A methionine on an exposed helix of the target, a DUF1844 domain-containing protein from the Bacteroidota/Chlorobiota group, lay at the centre of the site, where two helices of a 76-residue minibinder met it. All structures and effects described here came from computational prediction, not measurement, and may not reflect real binding.

Target sequence: MDQIDMNKDNLSEEQQEQLLFMMLVQQHQQIAMMGMGKVENPNTGKVERELKSAKFAIDTLVMLQNYTAGNLPKKLDDYLTETLNNLRMNYADEADKDRGEAAEQKDEQE

Starting binder sequence: SILAVVKFLAEEYPSPQYKKRFEILEDIAADNPIDSDALEKKLEKVKEARKKGDKSAEAFQLQQLIKGIILALSQN

That methionine, Met22, formed a hydrophobic patch with the target's Leu19 and Met23. Binder helix 2 covered one side of the patch and reached the target's Lys75 and Tyr79. Binder helix 4 covered the other side and extended to a target loop bearing Val39, Glu40 and Pro42. Each mutant was made from, and compared with, the running best, initially the starting design.

## Mutant 1: position 16

When arginine was put into the binder in place of Pro16, predicted affinity held. The proline, in helix 2, had only grazed target Glu82, whereas arginine lay against it and formed a salt bridge. Exposed ion pairs often yield little because water competes for both charges, which may have applied here. The swap was not kept.

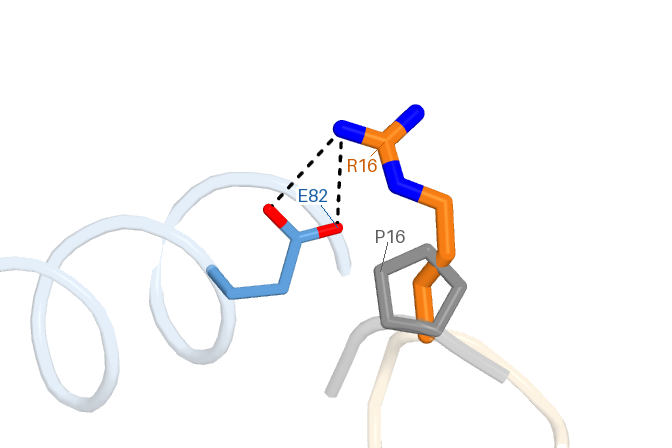
Arginine (orange) in place of binder Pro16 (gray), with target Glu82 in blue. Throughout, dashed lines are the polar contacts of just the one model drawn; the text goes by what most predictions agree on, which may be fewer bonds.

## Mutant 2: positions 31 and 59

In predicted binding, the mutant with glutamate in place of Asp31 and serine in place of Ala59 was severely impaired. Glutamate preserved the hydrogen bond to target Gln15. Serine lost alanine's faint contact with target Lys38 and Val39, while binder Ser56 left target Val39 and binder Gln17 left target Asn86. A looser hold on the loop may have contributed, but the swaps were not separated, and both were discarded.

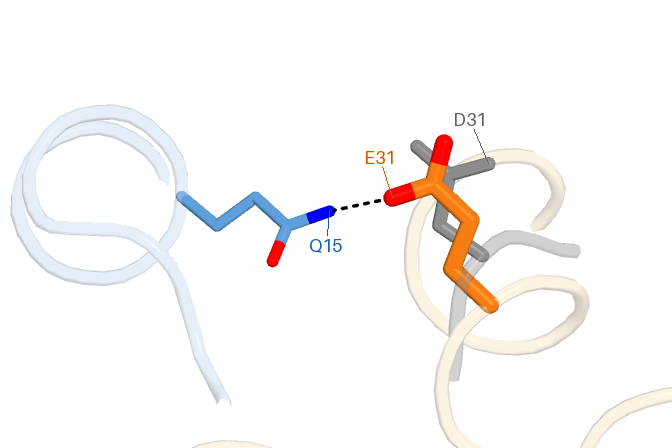
Glutamate in place of binder Asp31, with target Gln15.

## Mutant 3: position 64

After threonine was introduced in place of Gln64, computed affinity was about the same. This helix 4 glutamine had merely brushed target Gln30, and threonine made no stable contact, so there was apparently little to lose. The starting design remained the running best.

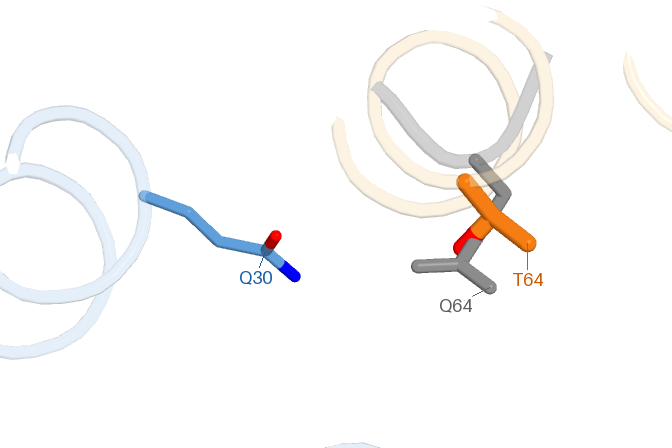
Threonine in place of binder Gln64, with target Gln30.

## Mutant 4: position 74

With leucine in place of Ser74, the binder was predicted to bind more strongly. The serine, near the end of helix 4, had rested against target Leu19, and leucine reached both Leu19 and Leu20. The larger, nonpolar side chain probably buried more of the hydrophobic patch. Binder Gln63 also gained a hydrogen bond to target Gln29. This mutant became the running best.

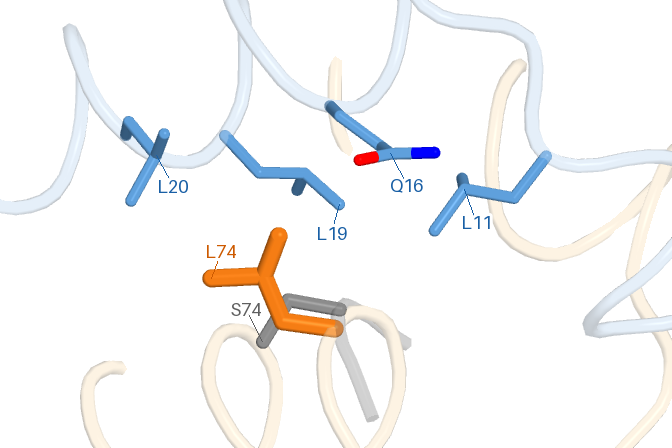
Leucine in place of binder Ser74, with target Leu11, Gln16, Leu19 and Leu20.

## Mutant 5: position 63

Putting serine in place of Gln63 left expected affinity steady. From helix 4, the glutamine had packed against target Gln26 and hydrogen-bonded to Gln26 and Gln29. Serine gave up the packing, kept the bonds to Gln26 and exchanged Gln29 for Gln30. This cluster of target glutamines seemed to offer interchangeable polar partners. The swap was not retained.

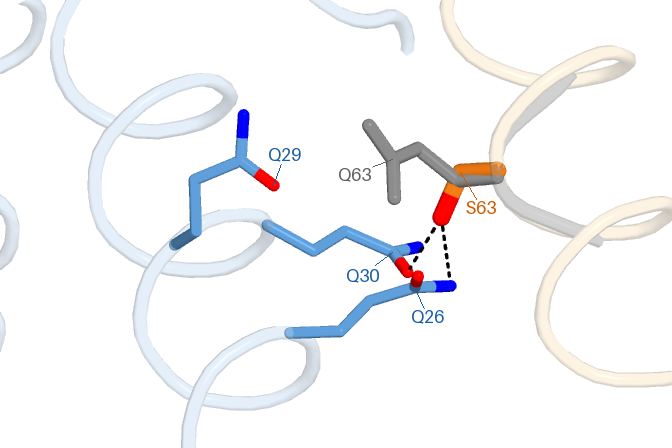
Serine in place of binder Gln63, with target Gln26, Gln29 and Gln30.

## Mutant 6: positions 25 and 27

The mutant with phenylalanine in place of Leu25 and alanine in place of Asp27 was impaired in modelled binding. Phenylalanine kept leucine's contact with target Met22 and added Leu19, but alanine abolished the salt bridge from helix 2 to target Lys75. The lost charge may have outweighed the extra packing, or the ring may have fitted poorly. Neither swap was kept.

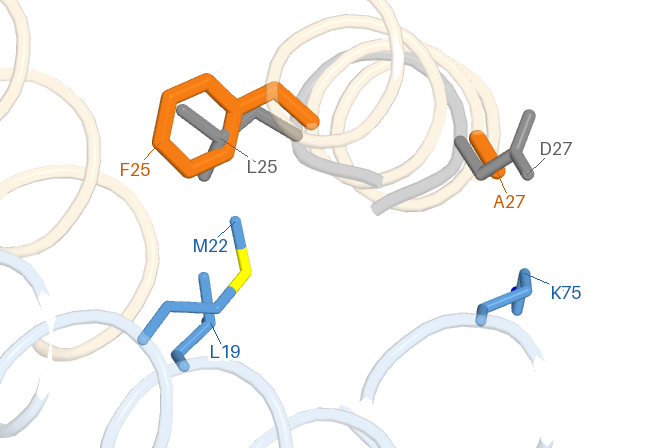
Phenylalanine and alanine in place of binder Leu25 and Asp27, with target Leu19, Met22 and Lys75.

## Mutant 7: positions 34 and 75

After threonine went in place of Ile34 and glutamate in place of Gln75, predicted affinity was essentially the same. Neither position, one in a loop and one at the end of helix 4, engaged the target steadily before or after. Binder Gln17 and Gln63 lost hydrogen bonds to the target's glutamine cluster without evident cost. The running best stood.

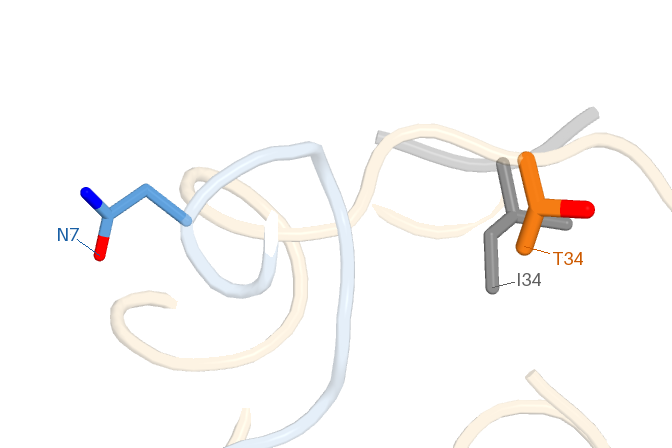
Threonine in place of binder Ile34, with target Asn7.

## Mutant 8: position 34

With asparagine in place of Ile34, the binder was expected to bind about as strongly as before. Like isoleucine and threonine, asparagine found no lasting target partner, suggesting that this loop position lay outside the working interface. The swap was set aside.

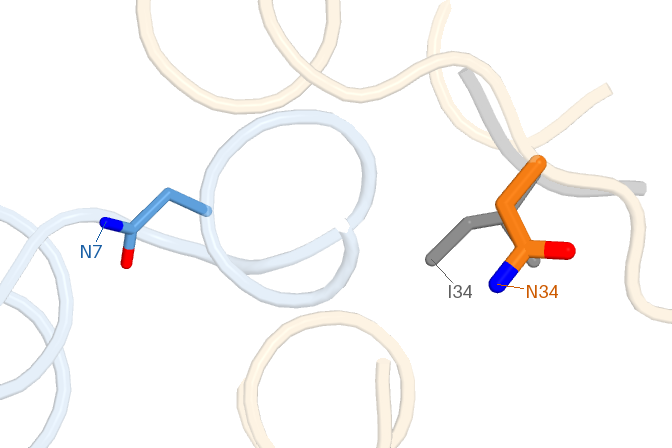
Asparagine in place of binder Ile34, with target Asn7.

## Mutant 9: position 63

When glutamate was put in place of Gln63, computed affinity held. Glutamate still hydrogen-bonded to target Gln26, lost the bond to Gln29 and leaned on Gln30, while binder Gln17 lost contact with target Gln29 and Asn86. Position 63 thus accepted polar side chains differing in length and charge. The running best kept its glutamine.

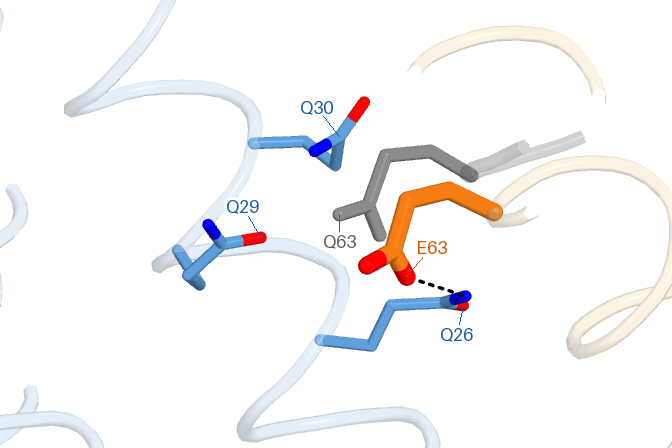
Glutamate in place of binder Gln63, with target Gln26, Gln29 and Gln30.

## Mutant 10: position 27

The mutant with arginine in place of Asp27 was greatly impaired in predicted binding. Aspartate had formed a salt bridge with target Lys75, and arginine would set two positive charges face to face. Repulsion was a plausible cause, but the mutant could not be placed reliably on the target, so its contacts were unknown. It was discarded.

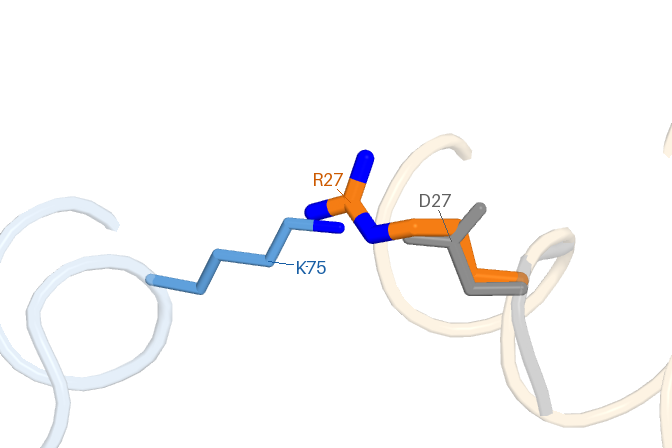
Arginine in place of binder Asp27, overlaid on the earlier design's pose, with target Lys75.

## Mutant 11: positions 60 and 74

After isoleucine was introduced in place of both Phe60 and Leu74, modelled affinity was much lower. The phenylalanine ring had lain across target Val39, Glu40 and Pro42, which the smaller isoleucine scarcely reached. At position 74, isoleucine still met target Leu19 and Leu20. Elsewhere, the losses included the salt bridge from binder Lys20 to target Asp78. The contacts pointed toward the missing ring, although neither swap was tested alone. Both were dropped.

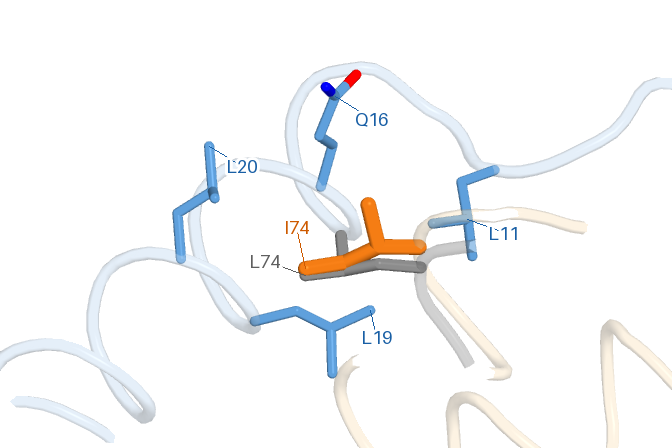
Isoleucine in place of binder Leu74, with target Leu11, Gln16, Leu19 and Leu20.

## Mutant 12: positions 24 and 31

With valine in place of Ile24 and leucine in place of Asp31, the binder was predicted to bind far more weakly. Valine maintained contact with target Met22 and Lys75 and added Leu76. Leucine could not reproduce aspartate's hydrogen bond to target Gln15 and only skimmed that residue and Asn10. A nonpolar group at this polar edge, less bulk at position 24, or both could have been responsible. Neither swap was carried forward.

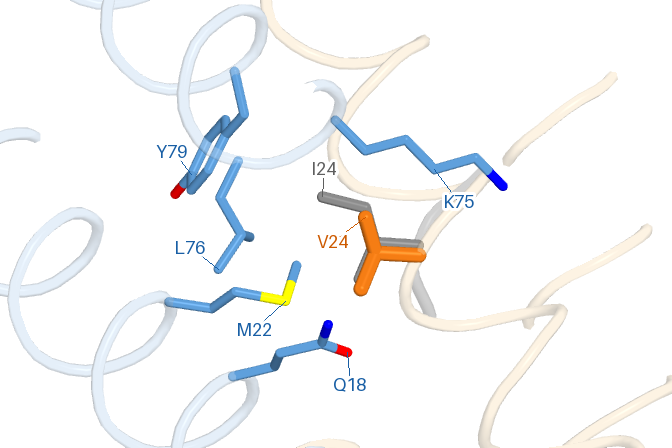
Valine in place of binder Ile24, with target Gln18, Met22, Lys75, Leu76 and Tyr79.

## Mutant 13: positions 17 and 21

When glutamate was put in place of Gln17 and leucine in place of Arg21, predicted affinity rose sharply. Leucine packed against target Met22 and Tyr79 as arginine had, but presumably avoided the cost of holding a charge against these largely nonpolar residues. Glutamate lost glutamine's hydrogen bond to target Gln29, stayed against Asn86 and added Glu82.

Binder Pro16 and Lys20 also settled against target Glu82, suggesting that this end of helix 2 sat more snugly, while binder Gln63 traded its bonds to target Gln26 for one to Gln30. Neither swap could be credited alone. Both joined Leu74 in the new running best.

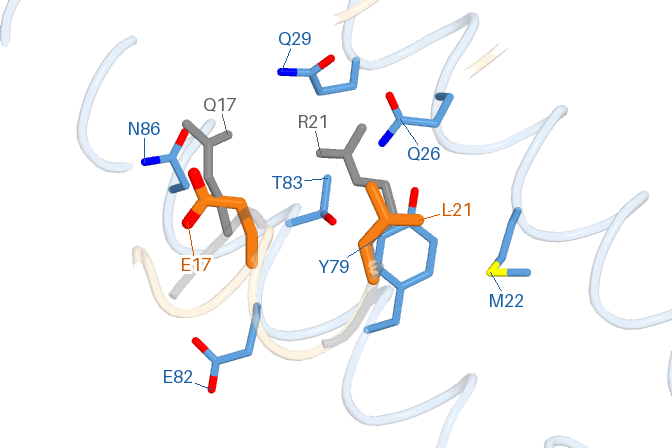
Leucine and glutamate in place of binder Arg21 and Gln17, with target Met22, Gln26, Gln29, Tyr79, Glu82, Thr83 and Asn86.

## Mutant 14: position 59

In computed binding, the mutant with leucine in place of Ala59 was essentially unchanged. Alanine had hardly reached target Lys38 and Val39, whereas leucine packed against Val39, and binder Glu17 gained a hydrogen bond to target Asn86. The contacts did not explain the absence of a gain. The swap was not adopted.

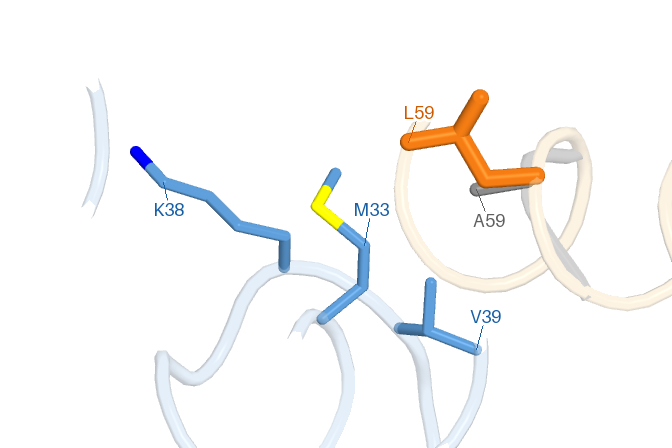
Leucine in place of binder Ala59, with target Met33, Lys38 and Val39.

## Mutant 15: positions 21 and 32

After serine went in place of Leu21 and tyrosine in place of Asn32, expected affinity was lower. Serine still touched target Tyr79 but no longer reached Met22. In the loop after helix 2, tyrosine kept asparagine's contact with target Leu11 and added packing and hydrogen bonds at Asn10 and Gln15. These peripheral gains may have failed to offset thinner cover over the central methionine. Both swaps were rejected.

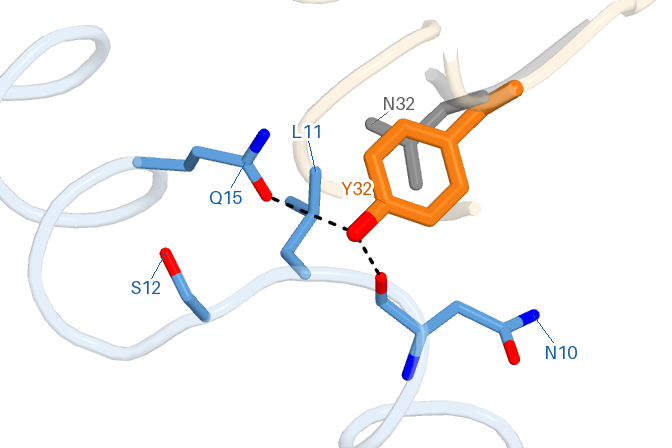
Tyrosine in place of binder Asn32, with target Asn10, Leu11, Ser12 and Gln15.

## Mutant 16: positions 27 and 31

With glutamate in place of both Asp27 and Asp31, the binder was modelled to bind about as strongly as before. The longer acids preserved the salt bridge to target Lys75 and the hydrogen bond to target Gln15, respectively. This tolerance cast suspicion on the serine at position 59 in mutant 2, although the surrounding sequence differed. The swaps were not kept.

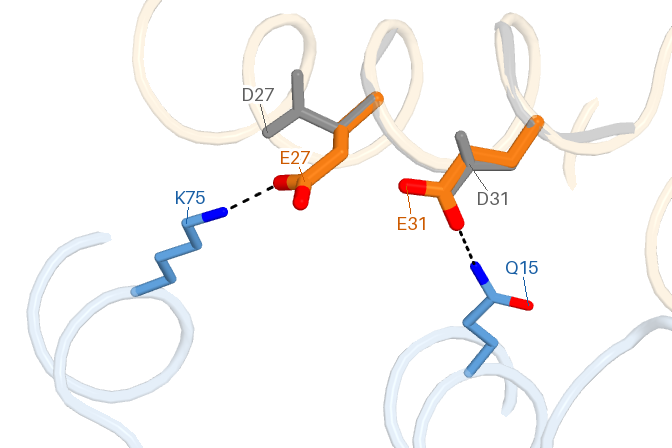
Glutamates in place of binder Asp31 and Asp27, with target Gln15 and Lys75.

## The resulting design

The best design overall was mutant 13, with glutamate in place of Gln17, leucine in place of Arg21 and leucine in place of Ser74. Its interface was modelled with confidence, and it was predicted to bind far better than the starting design.

Final binder sequence: SILAVVKFLAEEYPSPEYKKLFEILEDIAADNPIDSDALEKKLEKVKEARKKGDKSAEAFQLQQLIKGIILALLQN

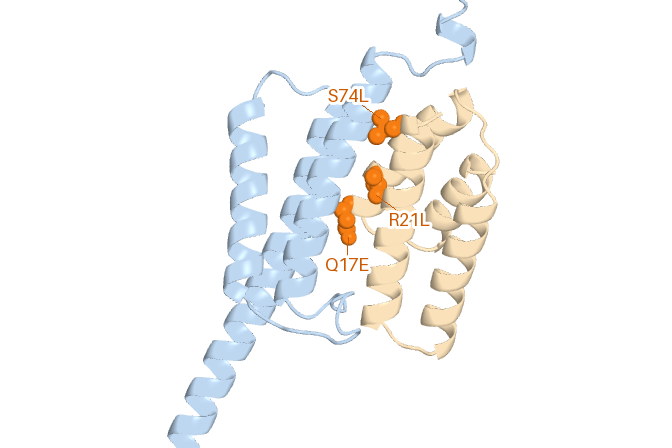
The final complex, with the target in pale blue, the binder in pale orange and the side chains that differ from the start as orange spheres.

The predictions favored nonpolar cover over the target's Leu19, Leu20, Met22, Met23 and Tyr79, supplied by binder Leu21, Ile24, Leu25 and Ile28 in helix 2 and Ile70, Leu71, Leu73 and Leu74 in helix 4. Leucine at position 74 helped by itself, and leucine at 21 helped together with glutamate at 17. Around this core, the favored binder had an acid at 27 facing target Lys75, a hydrogen-bonding side chain at 31 facing target Gln15, and an aromatic ring at 60 against the target loop. Position 63 accepted several polar residues, and swaps at 16, 34, 64 and 75 made little difference.

The predictions most directly disfavored a positive charge at binder position 27. Paired swaps also argued, less certainly, against removing that acid, shrinking Phe60, placing serine at 21 or 59, or combining a smaller residue at 24 with a nonpolar one at 31. Extra contacts at the rim were generally worth less than covering the hydrophobic patch while preserving the charge pair beside it.